Reading a minibinder interface with prefoldin subunit 2

A phenylalanine on a strand of fungal prefoldin subunit 2 marks this binding site. A 91-residue minibinder pairs with that strand backbone to backbone and lays a helix against the aromatic ring, while other binder residues reach the target's helices. All structures and binding outcomes here are computed, not measured.

Target sequence: MSEAEISATFNRFKQELQDLATKAGELELDIEEHKLVIETMEPLEPSRTCFRLINGILVERSVKEVLPALKANKDGITKVIAMLMEQYKKKEIDFQEFQKKHNIRDGKMTIPAK

Starting binder: NNIKIKGRRFRIRREPKSPSGRREARRLAKALRRSIKILERLIRRAERNDDDALDELEEIKEIFEDALDDLENDDGGAYILDTLLIIVVED

Computed backbone of the complex, before any changes:
């Protein structure tokens, strides 16, 4: 593998790890917002009228209908985050093995001491 | 005050320039027009009741109108995706 190929692969690993972390962070903000909304809606009367935005459409619903849907959505996002964290860990291990194979330290190739 | 707004997290995604992307953009534009009409009804209700939600409802409507304009006048289009927005109407 050439130095150019090694450098390109190194940068690809860094970008992929960053993309996974960024996506997980965005989803964590979504979970925080769901948590806050669920908490403020739980004390409301179940028959109370709501409009919920679904794919650009405001749909008339009741609190009774919306709360379980929000909790299910929050749970789904939680599972996606867990999957992203697992992917991150696997990619991180592969990155560490790549760096060891090519004697890379702090993003720079090094020559082992004799 | 009769209207409470829960969540305001909007994401905007551009549709690709393709036959399927153009069909999805047209579907979303139709959905946005219907949602804007609902917002206009809620805004009129907020105006009649001096509801504190009025300014926030108008801001949300402006976001939808901007997205609709982008979809109708931009080759790529932009639209609201994966939002958490719930508007509670109290008695």
């Amino acid at each position: 593998m050439s130095e150019a190929e090694i450098s390109a692969t190194f940068n690809r690993f860094k970008q992929e790890l960053q993309d996974l972390a960024t996506k997980a962070g965005e989803l964590e903000l979504d979970i925080e917002e769901h948590k806050l909304v669920i908490e403020t809606m739980e004390p409301l009367e179940p028959s109370r009228t709501c409009f919920r935005l679904i794919n650009g459409i405001l749909v008339e619903r009741s609190v009774k209908e919306v709360l379980p849907a929000l909790k299910a959505n929050k749970d789904g996002i939680t599972k996606v985050i867990a999957m992203l964290m697992e992917q991150y860990k696997k990619k991180e291990i592969d990155f560490q093995e790549f760096q060891k194979k090519h004697n890379i330290r702090d993003g720079k190739m090094t020559i082992p001491a004799k | 005050n009769n209207i409470k707004i829960k969540g305001r997290r909007f994401r905007i995604r551009r549709e690709p320039k393709s036959p399927s992307g153009r069909r999805e953009a047209r579907r979303l534009a139709k959905a946005l027009r219907r949602s804007i009409k609902i917002l206009e009804r809620l805004i009129r209700r907020a105006e009649r009741n001096d509801d504190d939600a009025l300014d926030e409802l108008e801001e949300i409507k402006e976001i939808f109108e901007d997205a609709l304009d982008d979809l109708e006048n931009d080759d790529g289009g932009a639209y609201i995706l994966d939002t958490l927005l719930i508007i509670v109407v109290e008695d």

Each variant makes its changes in the working design, the best binder up to that point.

Consider K6I+K30R+L81E. Does it raise, lower, or preserve predicted binding?

Prediction: It raises it, and this becomes the working design. On the binder's first strand, K6 lies against target V37, T40 and M41; I6 keeps V37 and T40. Isoleucine plausibly suits this largely nonpolar patch better than a charged lysine. Binder positions 30 and 81 make no steady contact before or after, but may still contribute.

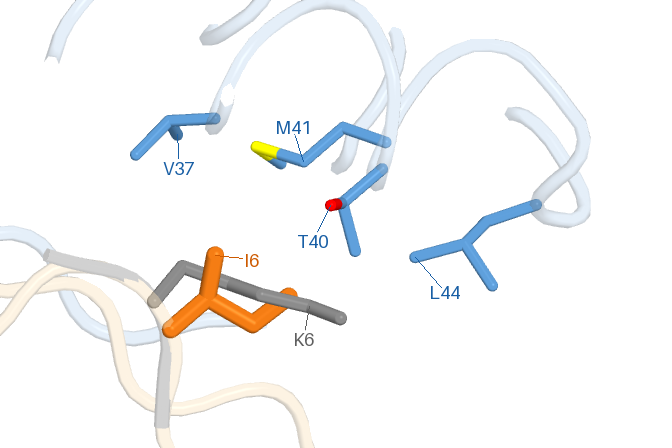
K6I beside target V37, T40, M41 and L44, with the old side chain gray, the new one orange and target residues blue. Only one of the repeated predictions is pictured each time, with dashes for its possible hydrogen bonds; the text counts only contacts that most of the models share.

How does predicted affinity respond to L32Y+L39Y+I87Y?

Prediction: It falls sharply. In the working design, binder L32 grazes target G56, while L39 and I87 rest on target L58. The variant cannot be placed reliably, so its contacts are unknown. The tyrosines may be too bulky for this surface.

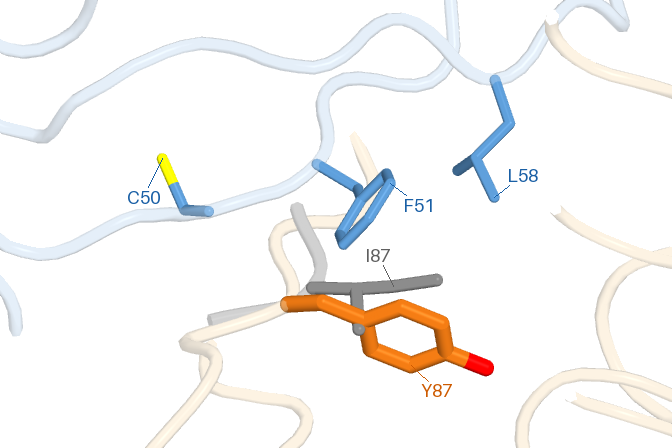
I87Y near target C50, F51 and L58.

Which direction does modelled binding move with R9F+F64M+L85I?

Prediction: Steeply downward. Binder R9 forms a salt bridge with target E33 that phenylalanine cannot make, and binder F64 and L85 both lean on target L53. The variant's position is uncertain, leaving the cause unresolved.

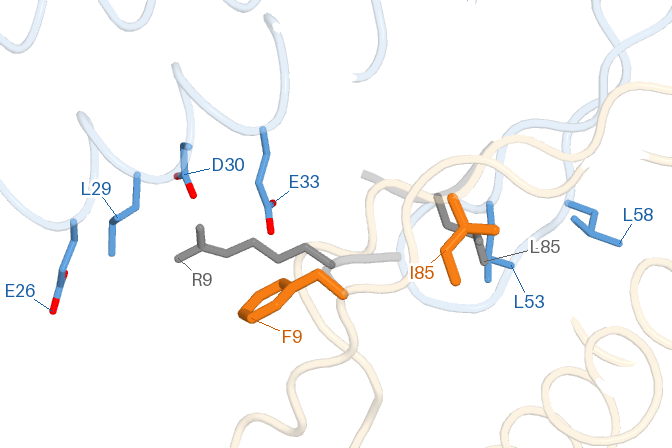
L85I and R9F with target E26, L29, D30, E33, L53 and L58.

Does G7N+L84P+D91N raise, lower, or preserve predicted binding?

Prediction: It lowers it. All three changes sit in loops. N7 presses on target V37, which glycine only brushes; P84 keeps leucine's contacts with target E33, H34 and V37; and N91 adds a hydrogen bond to target T49. Binder R27 loses target N55, but the contacts do not clearly explain the decline.

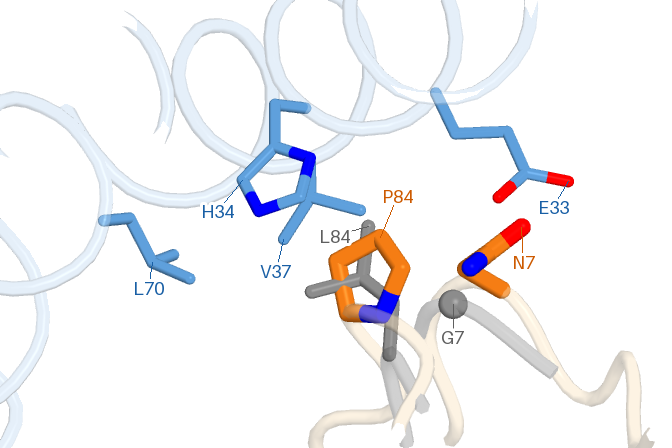
L84P and G7N beside target E33, H34, V37 and L70.

What happens to predicted affinity with F10M+R27N+L42Y?

Prediction: It drops a long way. Binder position 10 still touches target L53, and position 42 still meets target F51. N27 gives up arginine's hydrogen bond to the backbone of target N55. That loss could matter, as could crowding from the larger Y42.

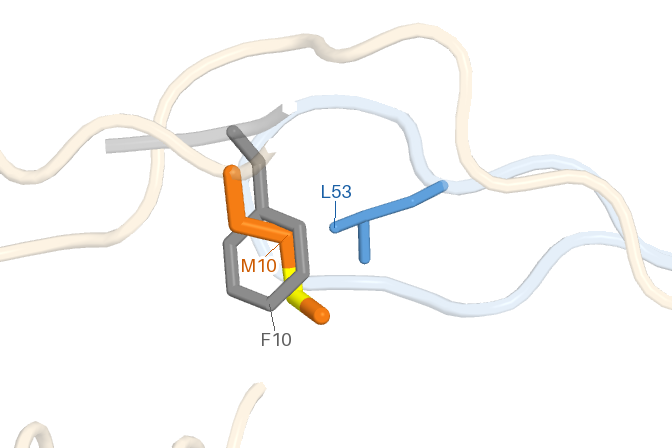
F10M next to target L53.

Which way does computed binding go with F10P+R27K+E90W?

Prediction: Upward, and this becomes the working design. Near the binder's end, E90 touches target R48, whereas W90 spans both R48 and L44. A broad indole ring plausibly suits a leucine lying beside an arginine. The gain comes although P10 nearly leaves target L53 and K27 loses target N55, suggesting that those earlier contacts are dispensable.

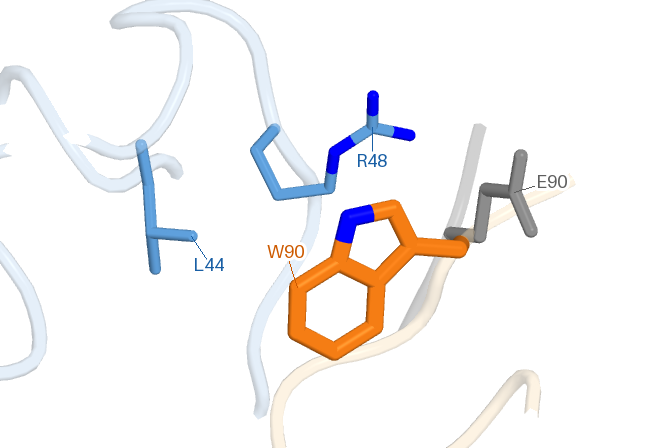
E90W beside target L44 and R48.

Consider I6L+S35Y+F64V. Is predicted binding raised, lowered, or preserved?

Prediction: It is greatly lowered. On the binder's first helix, S35 hydrogen-bonds to the backbone of target L58. Y35 trades that bond for wider packing against target L53, G56 and L58. V64 loses target L58, while L6 adds target M41. A small polar residue may fit best so near the target's backbone.

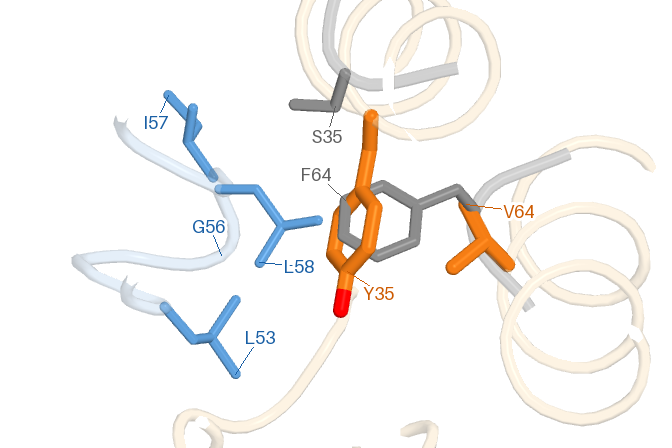
S35Y and F64V with target L53, G56, I57 and L58.

How does I6V+T83F+L84F affect predicted affinity?

Prediction: It falls steeply. In a binder loop, F83 settles on target L53, which threonine only grazes, and F84 extends to target L70. However, V6 loses target T40, and binder D82 loses its hydrogen bond to the backbone of target G56. Adjacent rings may distort this loop.

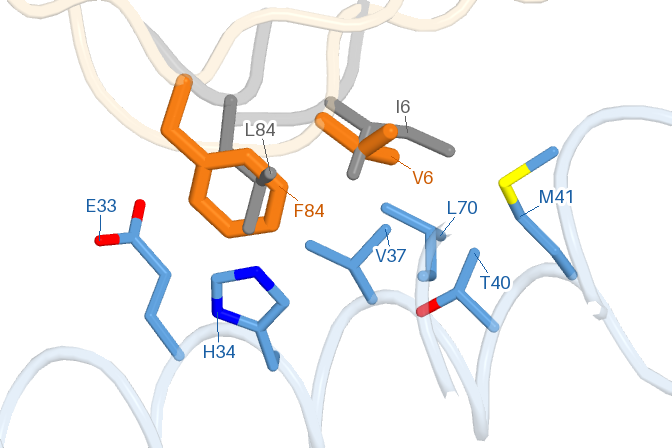
L84F and I6V among target E33, H34, V37, T40, M41 and L70.

Where does modelled binding move with R8Y+E81D+I86L?

Prediction: Far downward. Y8 still touches target E33 but forfeits arginine's salt bridge. On the binder's pairing strand, L86 keeps target M41 and exchanges C50 for R52 and V66. Position 81 stays marginal. Either the lost charge pair or the altered branching could be responsible.

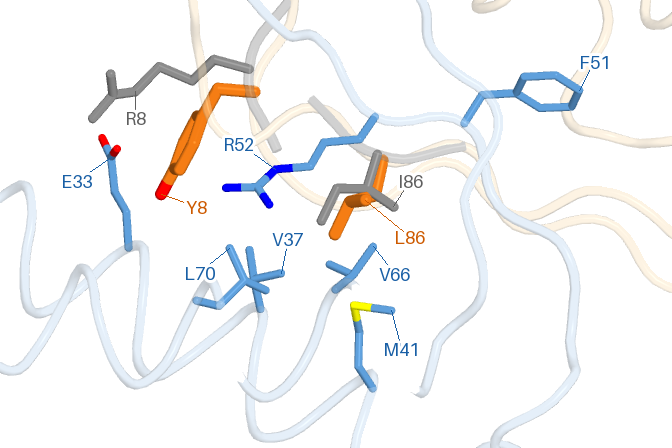
I86L and R8Y with target E33, M41, R52, V66 and their neighbors.

Does I6V+R8K+S35I strengthen, weaken, or preserve predicted binding?

Prediction: It weakens it greatly. V6 retains target V37 and T40. K8 stays positive yet makes no salt bridge with target E33, and I35 has no hydroxyl to bond with the backbone of target L58. Packing alone seems a poor substitute for these polar links.

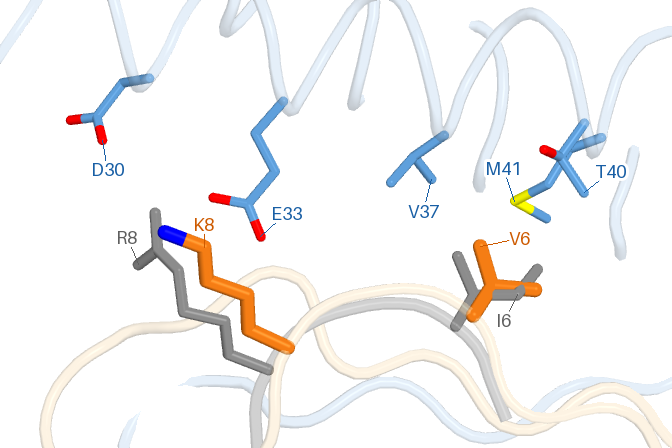
I6V and R8K near target D30, E33, V37, T40 and M41.

What does P10F+T83A+W90G do to predicted affinity?

Prediction: Affinity falls. F10 and A83 both sit more firmly on target L53 than the residues they replace, but G90 loses target L44 and scarcely reaches R48. This supports a role for tryptophan, although binder positions 10 and 90 again change together.

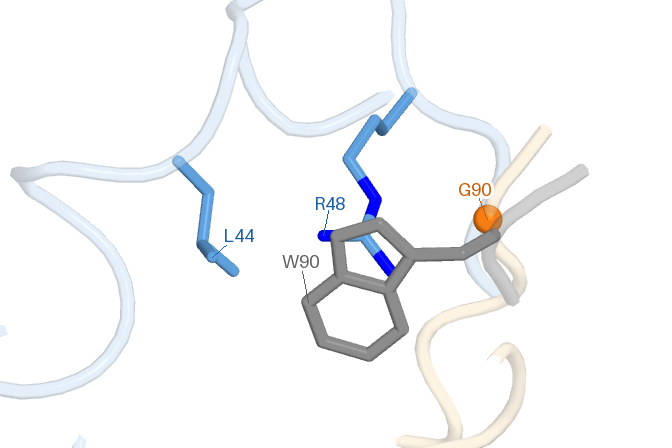
W90G beside target L44 and R48.

Which direction does computed binding take with I38V+T83A+I86T?

Prediction: Downward. The shorter V38 keeps target F51 but loses L58, and position 83 stays peripheral. T86 retains target M41 and C50 and adds R52, yet its hydroxyl may be unwelcome in mostly nonpolar surroundings.

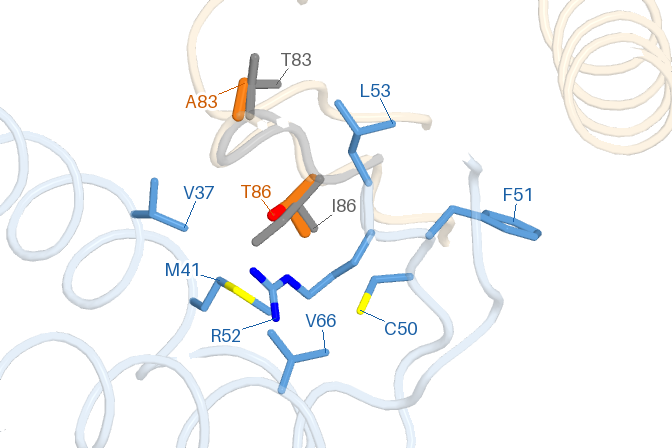
I86T and T83A with target M41, C50, R52, L53 and nearby residues.

Consider T83V+V88I+V89G. Does it raise, lower, or preserve predicted binding?

Prediction: It roughly preserves it, and the changes are not carried forward. I88 adds target M41 to L44 and R48. G89 loses packing on target F51, but keeps the backbone bond to target T49 and gains one to R48. Position 83 remains at the margin. Gains and losses may cancel.

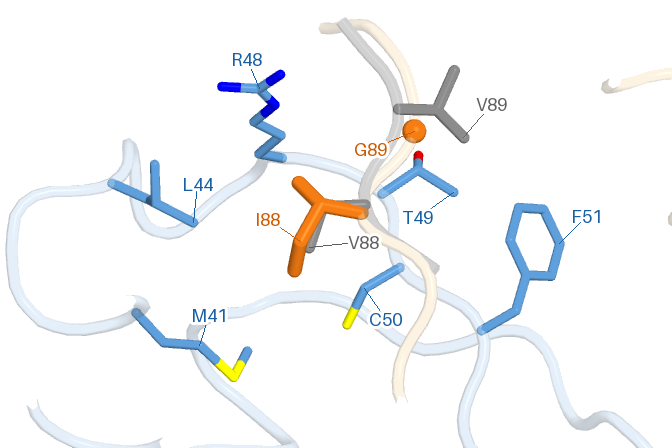
V88I and V89G along target M41, L44, R48, T49, C50 and F51.

How does predicted affinity shift with I38Q+E81L+L85F?

Prediction: It falls. Q38 keeps target F51 but loses L58. F85 gains that leucine while preserving its backbone bond to target L53, and position 81 still only skims the target. As with valine earlier, position 38 may lack the nonpolar reach that isoleucine provides.

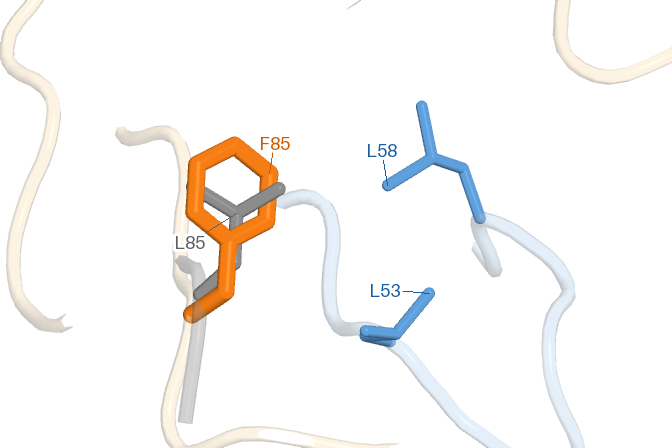
L85F beside target L53 and L58.

Which way does modelled binding move with L39K+I80M+L85M?

Prediction: Sharply downward. K39 stays against target L58, bringing a charge to a hydrophobic contact. M80 loosens isoleucine's hold on target L53 and G56, while M85 keeps leucine's contacts with target L53. The first two changes look the likelier causes.

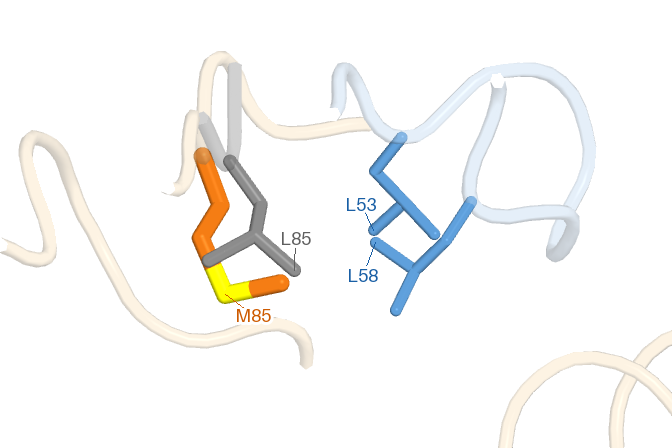
L85M near target L53 and L58.

Is predicted binding raised, lowered, or preserved by L39F+I80F+I87L?

Prediction: It is lowered. F39 remains on target L58, and L87 keeps its backbone bond while adding packing against target F51 and L58. F80 and binder D82 both lose target L53, so the larger rings may disturb the fit here.

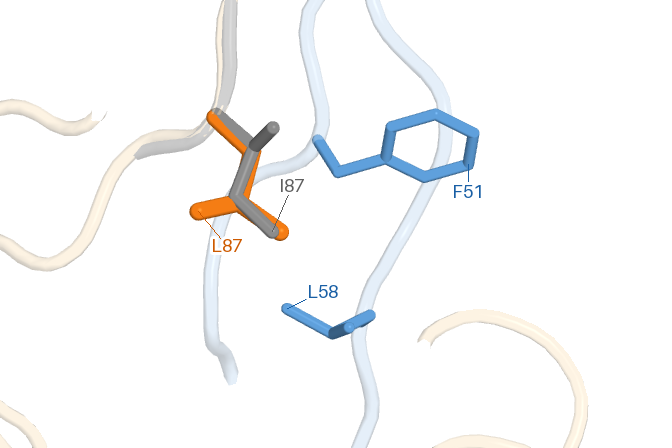
I87L beside target F51 and L58.

What becomes of predicted affinity with L32V+L84F+I86F?

Prediction: It declines. Position 32 remains peripheral, F84 adds target L70, and F86 spreads beyond target M41 and C50 to V37, R52, V66 and L70. Meanwhile binder V88 loses target L44 and binder F64 loses target L58. Extra bulk may push other parts of the interface apart.

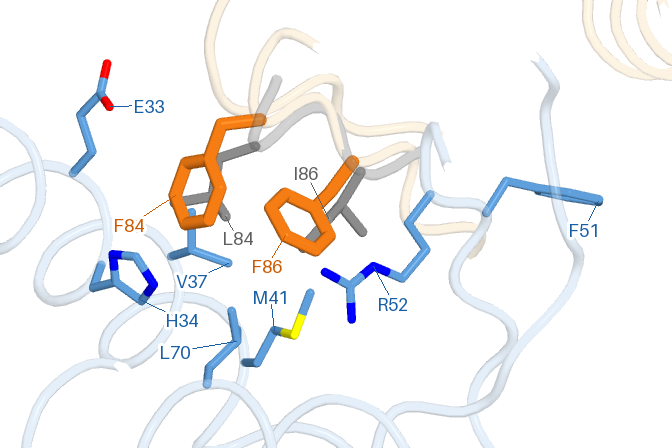
I86F and L84F among target E33, H34, V37, M41, F51, R52 and L70.

The best design overall combines K6I+K30R+L81E with F10P+R27K+E90W. Its predicted binding is far better than that of the start, and its interface is modelled with confidence.

Final binder: NNIKIIGRRPRIRREPKSPSGRREARKLARALRRSIKILERLIRRAERNDDDALDELEEIKEIFEDALDDLENDDGGAYIEDTLLIIVVWD

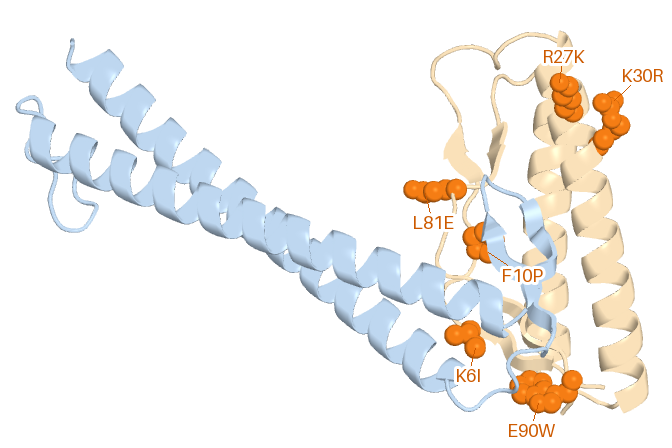
The final complex, with the target pale blue, the binder pale orange and side chains that differ from the start as orange spheres.

The predictions favor a binder whose positions 85, 87 and 89 pair by backbone with target L53, F51 and T49. Side-chain preferences are inferences, since no change is tested alone. They point to isoleucine at 6 against target V37 and T40, at 38 across target F51 and L58, at 80 on target L53 and G56, and at 86 against target M41 and C50. Leucines at 39 and 42 complete the helix contact, and tryptophan at 90 covers target L44 and R48. The favored polar links are arginine at 8 to target E33 and serine at 35 to the backbone of target L58.

The predictions weigh against bulk at binder position 35, polar or charged residues at 38, 39 and 86, and aromatic rings at 39, 42, 80 and 83 through 87, even where those rings touch more of the target.